The starting design is a 71-residue helical minibinder set against a bacterial aminomethyltransferase.

Target sequence: MVDNMGLKRTPLYEIHRELGARLVPFAGWEMPVRYSSIVEEHMAVRKHCGIFDVSHMGEIECVGSEADRALNYLTCNDVSKLVPGKAQYTAITNERGGVVDDIIIYMMSPGRYLLCVNAANIEKDFSWLSSHNKFDAEFLNRSDEFGQIAIQGPKAVNIAESVLCLDIDSQLKYFHHMSGEYGGEKIIIARTGYTGEDGVEVFIPAGAAKDLWDKLMEADSDLKPCGLGARDTLRLEAALPLYGHELRDDITALESGIGIFVKIDKGNFMGSDILKRQKEEGVKRKLVGFKVLASGIVRENSMIYAEGGEEIGFVTSGTKTPFLDAPIGLAILDVNYSKIGTEIFAEVRGKKIKCEVVKRPFYKRN

Starting binder sequence: MSFLIRLLNDDDDDDDDDDLDDAFDKLIQALLDGDDVDDIDNMTEEEKEALIQYARKNGYSEFQLAAMLFS

Here is the predicted structure of the unmutated complex.
């Protein structure tokens, strides 16, 4: 569905209007940034449960006798470790070891995989995967067939169980998925999220998404709808990367702080020669977390300087969250200035703002 | 040699009551900071589950760790 300004609309668009959401352009979609306040929505996820429309994310299917080989070549993690019911975080990498997109791969059955891809990258990823595939497998863009709903927070699994009539807590391991039915339609339930909290992400046929959302909202009076504002503050508080921020095609997967998912020993893959060399020799720049020691919020793309005035990197993300007593951010820095405790200076409107490199994540549950 | 045994050997002082807890804290923080932990693929399923249980009890996000351990 497309609005009168050329923006796409999810299957839940009318619900967002009915709930009074503030809608903004995002990745070509008309998406809720908030329904109430970003702070209230963030706190609902940390304390109770939040529900998110993430139907703007893409779904790409990979099928064929060599689907595992295709994915293992095109992505940096080890696809041979997947079994049916397991999910895997990974990156599509380019020839320079940069990140085309970060994705989750779900193994459905032998020779059949589903990929969840970032909304802004659906067409890019589909074109990249299809044009670089050398194996007996096919990529199919299924994005228009699905809605996707995330339910996140300490009560999320219990709420999802009551509505879906499934035993999720005892039968669905973290970073796994299971099949279910809702209203006669097949659904996929993954024990994954983008908040640092427990929860599920549900893939459902687009035509059934509205009914599921309404049933989840009815099931618990403290459940809050959450927009893209809270999604960003929640992920950043947990120090999770965002494509276009921490992850880019000109920053390698090892520089970007996702190196644990780069499996050099699996064999050759796109960009593996560059990444192997970086692993052996060390990176020259890397992702760090920082806190702001002065007043003010430090924003994306602010330049970062050492105490002596040398330019040493740039900010990729910055915000203030309800739990933290100081603003925080993520940055790519010269590796020589990346140790915990290092004082760094972010330039905001001509002023150098004192910050400190700190451990990640910024939030630890009591 | 077990991955946990190598961690304990790096931290082997006379205060034995917390040696396993100290090893778990170091490993968890290295993973969360994005450090390269070379031997994570050599952990047994029992070791991974023990780490997850420790993380839950001690305020770490077991859900972020699950992506790294089981992905």
């Amino acid at each position: 569905m497309v609005d009168n300004m050329g923006l796409k609309r999810t299957p839940l668009y009318e619900i967002h209007r009915e709930l009074g959401a503030r809608l903004v352009p995002f990745a070509g979609w008309e998406m809720p940034v908030r329904y109430s306040s970003i702070v209230e929505e963030h706190m609902a996820v940390r304390k109770h449960c939040g529900i998110f429309d993430v139907s703007h994310m893409g779904e790409i299917e990979c099928v064929g006798s060599e689907a595992d080989r295709a994915l293992n070549y095109l992505t940096c993690n080890d696809v041979s470790k997947l079994v049916p019911g397991k999910a895997q975080y990974t990156a599509i990498t380019n020839e320079r070891g940069g990140v085309v997109d970060d994705i989750i791969i779900y193994m459905m059955s032998p020779g059949r995989y589903l990929l969840c891809v970032n909304a802004a990258n659906i067409e890019k990823d589909f074109s990249w995967l299809s044009s670089h595939n050398k194996f007996d497998a096919e990529f199919l863009n299924r994005s228009d067939e699905f809605g996707q709903i995330a339910i996140q927070g300490p009560k999320a699994v219990n709420i999802a169980e009551s509505v879906l009539c499934l035993d999720i807590d005892s039968q669905l391991k973290y970073f796994h998925h299971m099949s279910g039915e809702y209203g006669g339609e097949k659904i996929i339930i993954a024990r994954t999220g983008y908040t640092g909290e427990d929860g599920v992400e549900v893939f459902i046929p687009a035509g059934a998404a509205k009914d599921l959302w309404d049933k989840l909202m009815e099931a618990d009076s403290d459940l809050k709808p959450c927009g893209l504002g809270a999604r960003d503050t929640l992920r950043l508080e947990a120090a999770l990367p965002l494509y276009g921020h921490e992850l880019r095609d000109d920053i390698t997967a090892l520089e970007s702080g996702i190196g644990i998912f780069v499996k050099i020993d699996k064999g050759n893959f796109m960009g593996s020669d560059i990444l192997k060399r970086q692993k052996e020799e060390g990176v020259k720049r890397k992702l760090v977390g920082f806190k702001v020691l002065a007043s003010g919020i430090v924003r994306e793309n602010s330049m970062i300087y050492a105490e002596g005035g040398e330019e040493i990197g740039f900010v990729t993300s910055g915000t203030k969250t309800p739990f933290l007593d100081a603003p925080i951010g993520l940055a790519i820095l010269d590796v020589n200035y990346s140790k915990i405790g290092t004082e760094i200076f972010a330039e905001v409107r001509g002023k150098k703002i004192k910050c400190e490199v700190v451990k990640r994540p910024f939030y630890k549950r009591n | 040699m077990s991955f946990l045994i190598r961690l304990l050997n790096d931290d082997d002082d006379d205060d034995d009551d917390d040696d396993l807890d100290d090893a778990f804290d170091k490993l968890i923080q290295a993973l969360l900071d994005g450090d390269d932990v070379d031997d994570i693929d050599n952990m047994t399923e029992e070791e991974k589950e023990a780490l997850i249980q420790y993380a839950r009890k001690n305020g770490y996000s077991e859900f972020q760790l699950a992506a790294m351990l089981f992905s």

Binder helix 4 lies across the target's Y174, F175, L240, I260 and F261, while helix 2 meets I260 and the loop from K359 to P361. The binder's last residue, S71, reaches the target strand carrying Q88 and Y89.

All structures and binding outcomes here are computed, not measured. Each design makes substitutions in the best binder so far, called the template, and is compared with it.

## Design 1: M68L

Is M68L bad news for predicted binding?

Prediction: Yes, very bad news. In the template, binder M68 rests against the target's hydrophobic I260 and F261. Leucine is also hydrophobic, but shorter and branched, so it may fit this patch less well than flexible methionine. The variant has no reliable pose to confirm this.

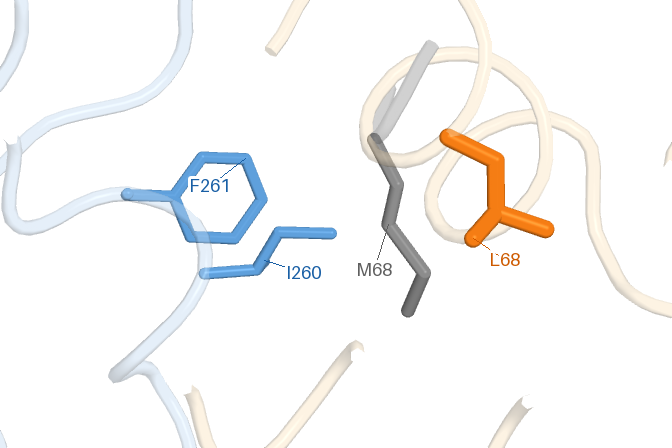
M68L beside target I260 and F261, with the old side chain in gray, the new one in orange and target residues in blue. Dashes in these pictures mark polar contacts in a single prediction; the discussion ignores those that don't recur across predictions.

## Design 2: D33E, I52A, Q64E

Do D33E, I52A and Q64E hurt modelled binding?

Prediction: Yes, severely. Binder D33 hydrogen-bonds with target R360, I52 touches target Y174, and Q64 lies against target L240. A charge beside L240 or lost bulk beside Y174 could be costly, but the variant cannot be placed with confidence and the effects cannot be separated.

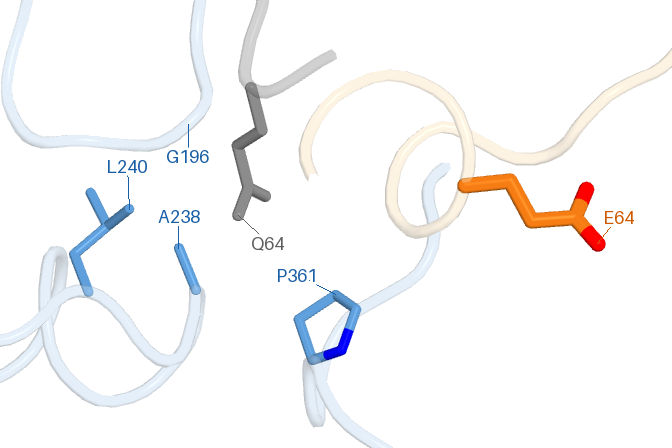
Q64E, laid onto the template's pose, near target A238, L240 and P361.

## Design 3: D35A, R56H

Weaker or stronger: predicted binding with D35A and R56H?

Prediction: Much weaker. Binder D35 only grazes target K286, as binder R56 does target Y174. Such slight contacts do not explain so large a loss, and the variant's position on the target is uncertain.

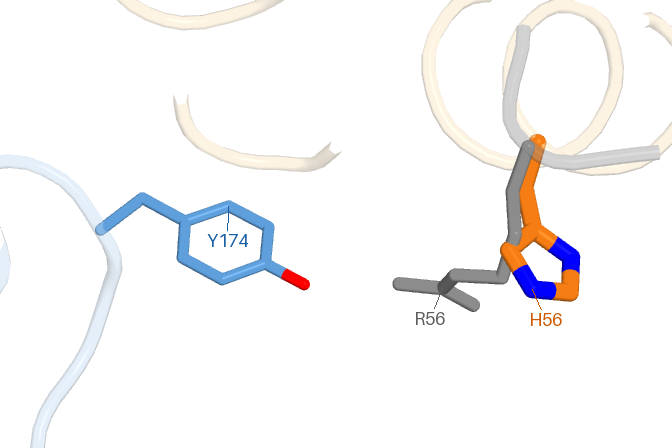
R56H, laid onto the template's pose, beside target Y174.

## Design 4: A67M

Is tighter or looser binding expected after A67M?

Prediction: Neither, really. Binder A67 touches target F175, and the longer methionine also reaches Y89 and F261. Nearby, binder F63 trades contact with target D198 for F175. Methionine generally suits aromatic surroundings, but the added contact brings no clear gain, and the starting design remains the template.

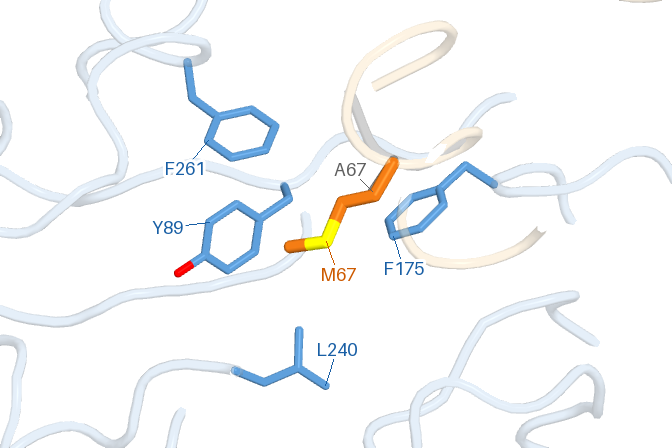
A67M among target Y89, F175, L240 and F261.

## Design 5: L32Y, D35E, Q64V

Are L32Y, D35E and Q64V bad news for computed binding?

Prediction: No, they are good news. Binder Y32 keeps leucine's contact with target P361, adds A239 and R360, and hydrogen-bonds to the A238 backbone. The longer E35 forms a salt bridge with target K286, which aspartate scarcely reaches, and V64 keeps glutamine's contact with target L240. Binder D33 also pairs with K286.

The ring and the charge pairs plausibly outweigh some contacts lost elsewhere, though no substitution can be credited alone. All three enter the template.

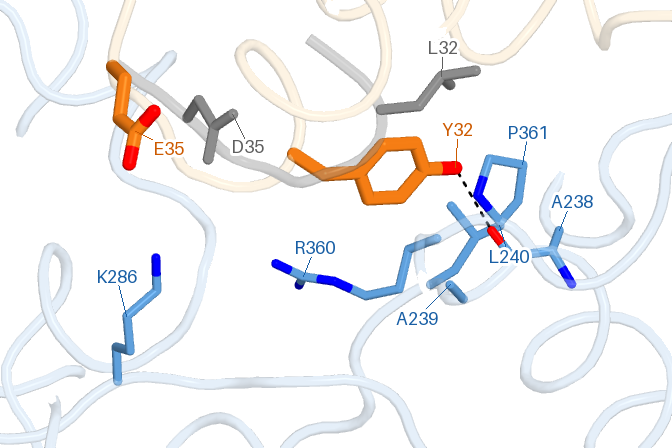
L32Y and D35E with target A238, A239, K286, R360 and P361.

## Design 6: Y32F, V37I, R56L

Do Y32F, V37I and R56L hurt predicted binding?

Prediction: No, it is essentially unchanged. Binder F32 loses the hydrogen bond to target A238 but still meets A239, R360 and P361, suggesting that the ring matters more than the hydroxyl. Binder I37 touches target I260 as valine does, and L56 gives up arginine's hydrogen bond to target Y174. None is carried forward.

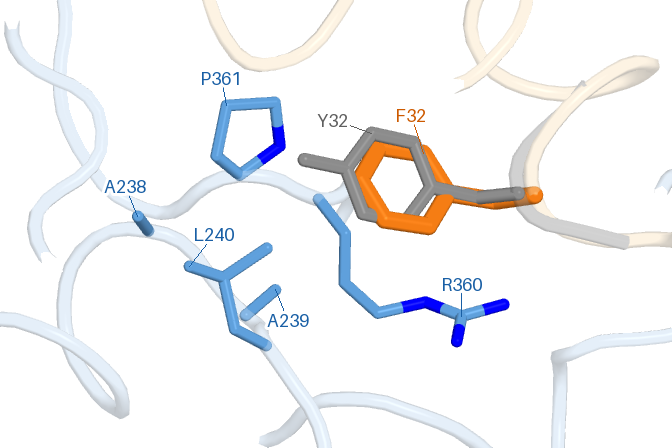
Y32F near target A238, A239, R360 and P361.

## Design 7: A66S

Weaker or stronger: modelled binding with A66S?

Prediction: Neither. Alanine and serine at binder position 66 both sit against target Y174. Serine is probably small enough to fit, but its hydroxyl finds no hydrogen-bond partner on the target. The template keeps alanine.

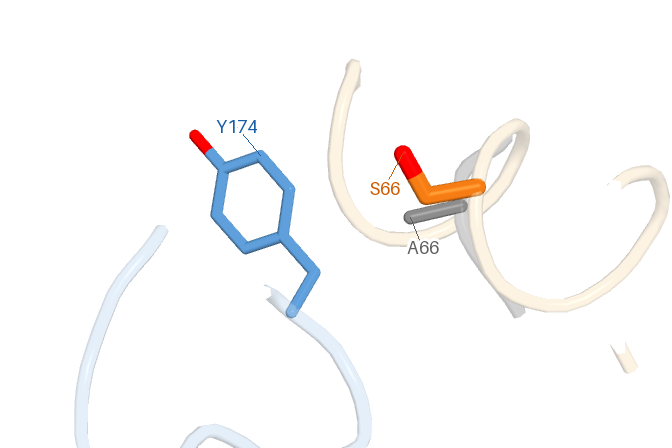
A66S beside target Y174.

## Design 8: S71Y

Is tighter or looser binding expected after S71Y?

Prediction: Far looser. Binder S71 nestles against target Q88 and F261 and hydrogen-bonds to the Y89 backbone. Tyrosine lies against K81 and K263 instead, and neighbouring binder F70 loses its backbone hydrogen bond to target K86. The ring seems too large for serine's niche.

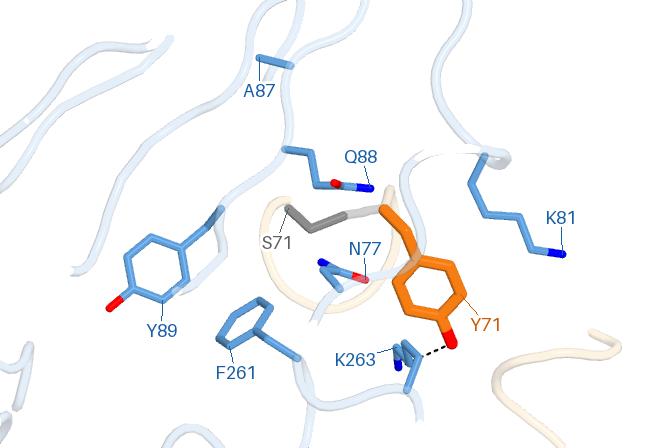
S71Y with target K81, Q88, Y89, F261 and K263.

## Design 9: D33Q, R56L

Are D33Q and R56L bad news for predicted binding?

Prediction: Yes, very bad news. Binder D33 forms salt bridges with target K286 and R360, which neutral glutamine cannot do, and R56 hydrogen-bonds to target Y174. No dependable pose emerges. Since R56L is tolerated in design 6, the lost negative charge is the likelier cause, though it is not tested alone.

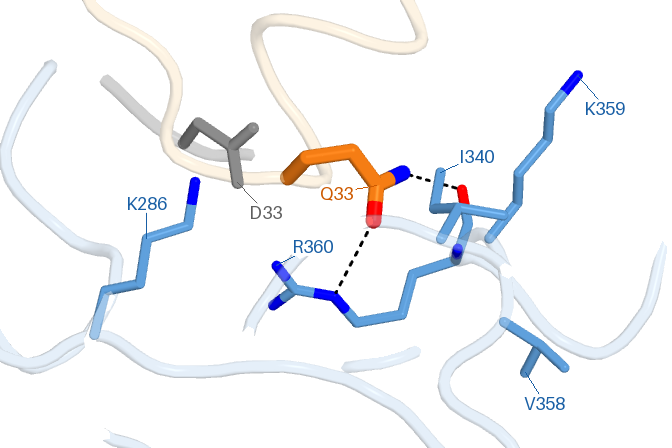
D33Q near target K286, K359 and R360.

## Design 10: F63Q

Does F63Q hurt computed binding?

Prediction: No, it helps. Binder F63 lies against target Y174 and the charged R191, E197 and D198. Glutamine instead contacts target T192 and hydrogen-bonds to the backbone of T192 and G193. An amide probably suits this polar site because it can satisfy groups that a phenyl ring only covers. Q63 joins the template.

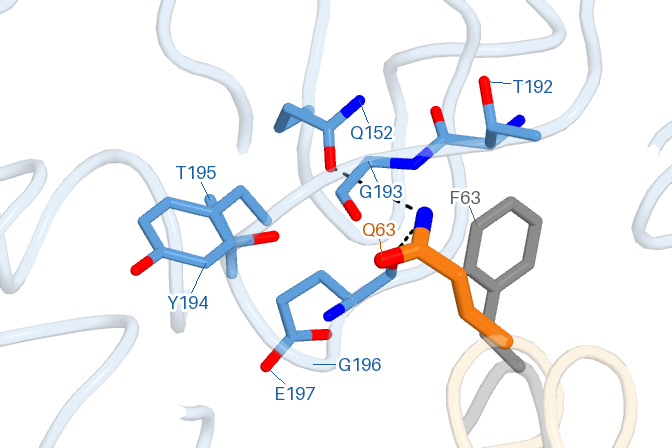
F63Q beside target Q152 and the stretch from T192 to E197.

## Design 11: L31Y, I40L, R56V

Weaker or stronger: predicted binding with L31Y, I40L and R56V?

Prediction: Weaker. Binder Y31 keeps leucine's contact with target I260 and adds F261, while position 40 has no lasting contact before or after. V56 loses the salt bridge that R56 makes with target D169 in this template, and binder D41 loses its own with target K263. These losses may outweigh the added packing, but no substitution can be singled out.

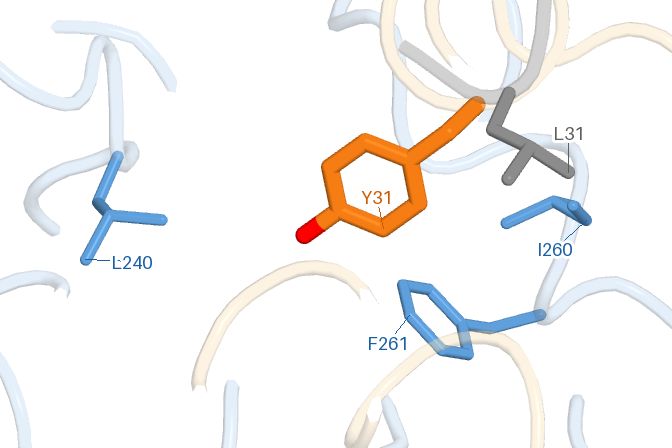
L31Y near target L240, I260 and F261.

## Design 12: Y32V, N58D

Is tighter or looser binding expected after Y32V and N58D?

Prediction: Much looser. Binder V32 touches only target R360, giving up tyrosine's contacts with A238, A239 and P361. Binder D58 turns a glancing contact with target K364 into a salt bridge. Valine's short reach is a plausible cause, although N58D may contribute.

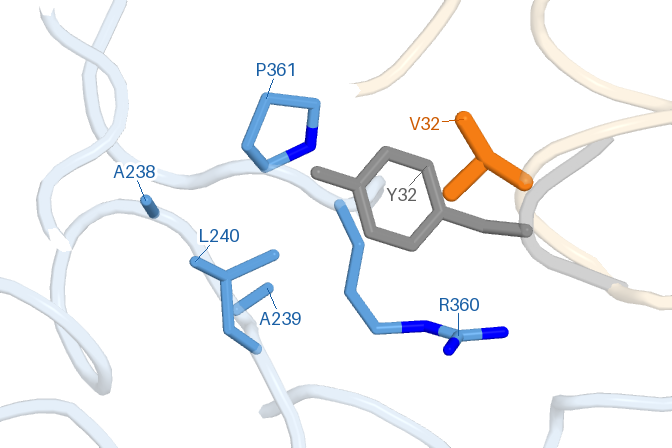
Y32V with target A238, A239, R360 and P361.

## Design 13: Q29K, E62N

Are Q29K and E62N bad news for modelled binding?

Prediction: Yes, very bad news. Binder K29 still touches target I340 but loses glutamine's contact with K359 and its hydrogen bond to the R360 backbone, perhaps because this basic loop repels lysine. Binder N62 keeps glutamate's contacts with target Y174 and removes a like charge near D198, yet binder Q63 loses its bond to target G193. Either substitution could be responsible.

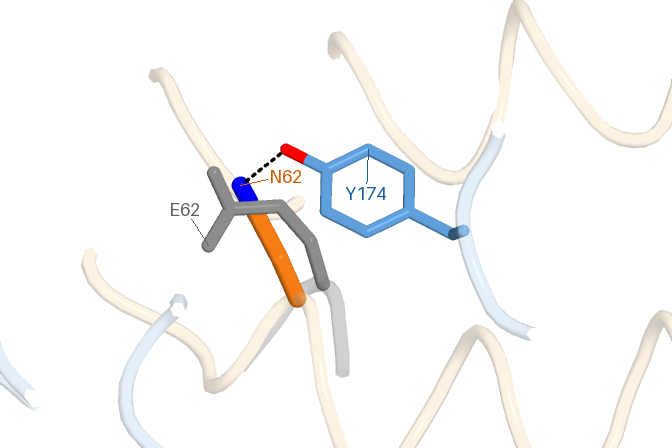
E62N beside target Y174.

## Design 14: Y32M, Q63F, A66V

Do Y32M, Q63F and A66V hurt predicted binding?

Prediction: Yes, greatly. The binder loses its ring beside target P361 and the amide that bonds to target T192 and G193, while gaining bulk against target Y174. Reversing the gain of design 10 probably contributes, but the variant has no trustworthy pose and each substitution's share is unknown.

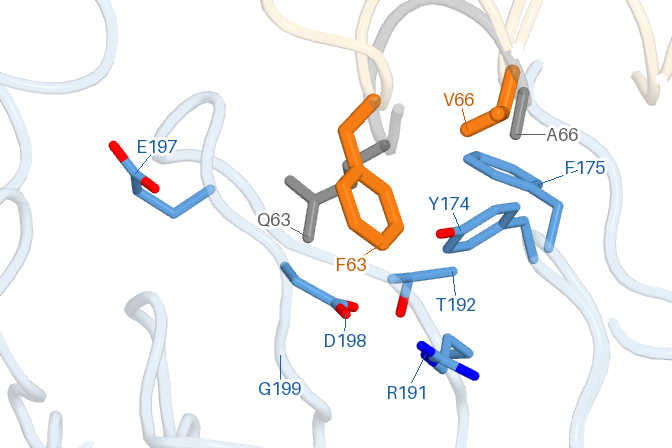
Q63F and A66V near target Y174, R191, T192, E197 and D198.

## Design 15: I40V, A67M

Weaker or stronger: computed binding with I40V and A67M?

Prediction: Stronger. Binder I40 makes no consistent contact in the template, whereas V40 settles against target I260, as does binder V37. M67 again extends from target F175 to Y89 and F261. A67M alone makes little difference in design 4, so the gain may come from I40V, the pairing or the newer template. Both are carried forward.

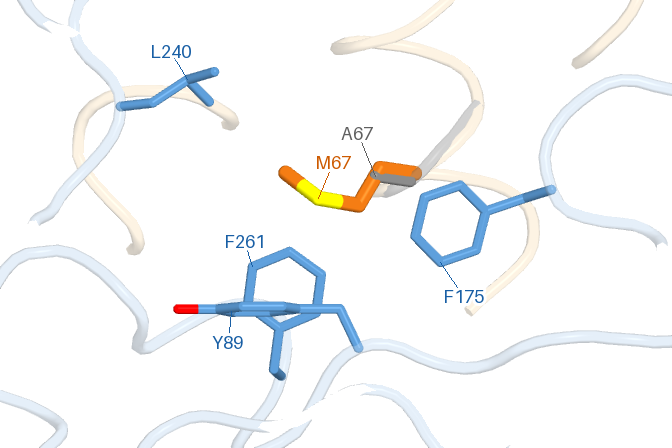
A67M with target Y89, F175, L240 and F261.

## Design 16: D33W

Is tighter or looser binding expected after D33W?

Prediction: Far looser. Binder D33 forms a salt bridge with target R360, and with tryptophan the binder finds no convincing placement. The lost charge, the added bulk or both could explain this.

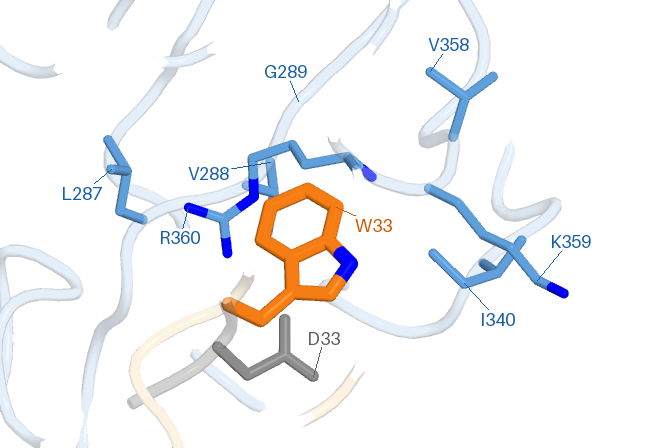
D33W, laid onto the template's pose, near target I340, K359 and R360.

## Design 17: A23L, D33Q, S71T

Are A23L, D33Q and S71T bad news for predicted binding?

Prediction: Yes, very bad news. Binder position 23 has no stable target contact either way. Q33 hydrogen-bonds with target R360 but loses aspartate's salt bridge, and binder E35 loses its bridge to target K286. T71 still touches target F261, but trades serine's hydrogen bonds with N77 and Y89 for others with Q88 and K263. Earlier designs make both D33Q and S71T plausible causes.

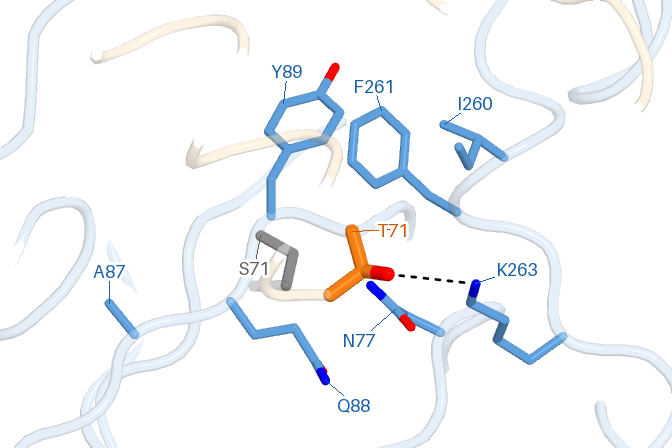
S71T with target N77, Q88, Y89, F261 and K263.

## What the predictions favor

The best binder overall is design 15, predicted to bind far better than the start and modelled with a confident interface. It carries L32Y, D35E, I40V, F63Q, Q64V and A67M.

Final binder sequence: MSFLIRLLNDDDDDDDDDDLDDAFDKLIQALYDGEDVDDVDNMTEEEKEALIQYARKNGYSEQVLAMMLFS

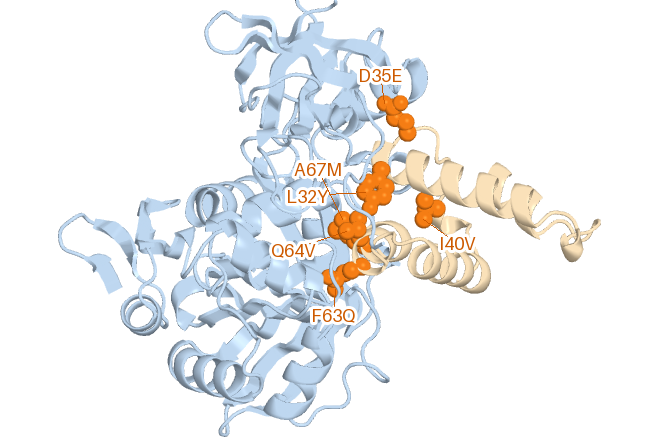
The final complex, with the target in pale blue, the binder in pale orange and side chains that differ from the start as orange spheres.

Around binder helix 2, the predictions favor an aromatic ring at position 32 against target R360 and P361, and acids at 33 and 35 facing target R360 and K286. Glutamine at 29 supplies a hydrogen bond to the target backbone.

Along binder helix 4, they favor glutamine at 63 for the target backbone near G193 and methionine at 68 for target I260 and F261, followed by a small serine at 71 beside target Q88 and Y89. Binder L31, V37, V40, V64 and M67 complete the hydrophobic face, though their individual benefits are unproven. Position 66 accepts alanine or serine against target Y174.

The clearest things to avoid in the binder are leucine at 68, tyrosine at 71 and tryptophan at 33. Combined substitutions also argue, less firmly, against neutralizing D33, putting lysine at 29 or threonine at 71, and replacing the ring at 32 with valine or methionine.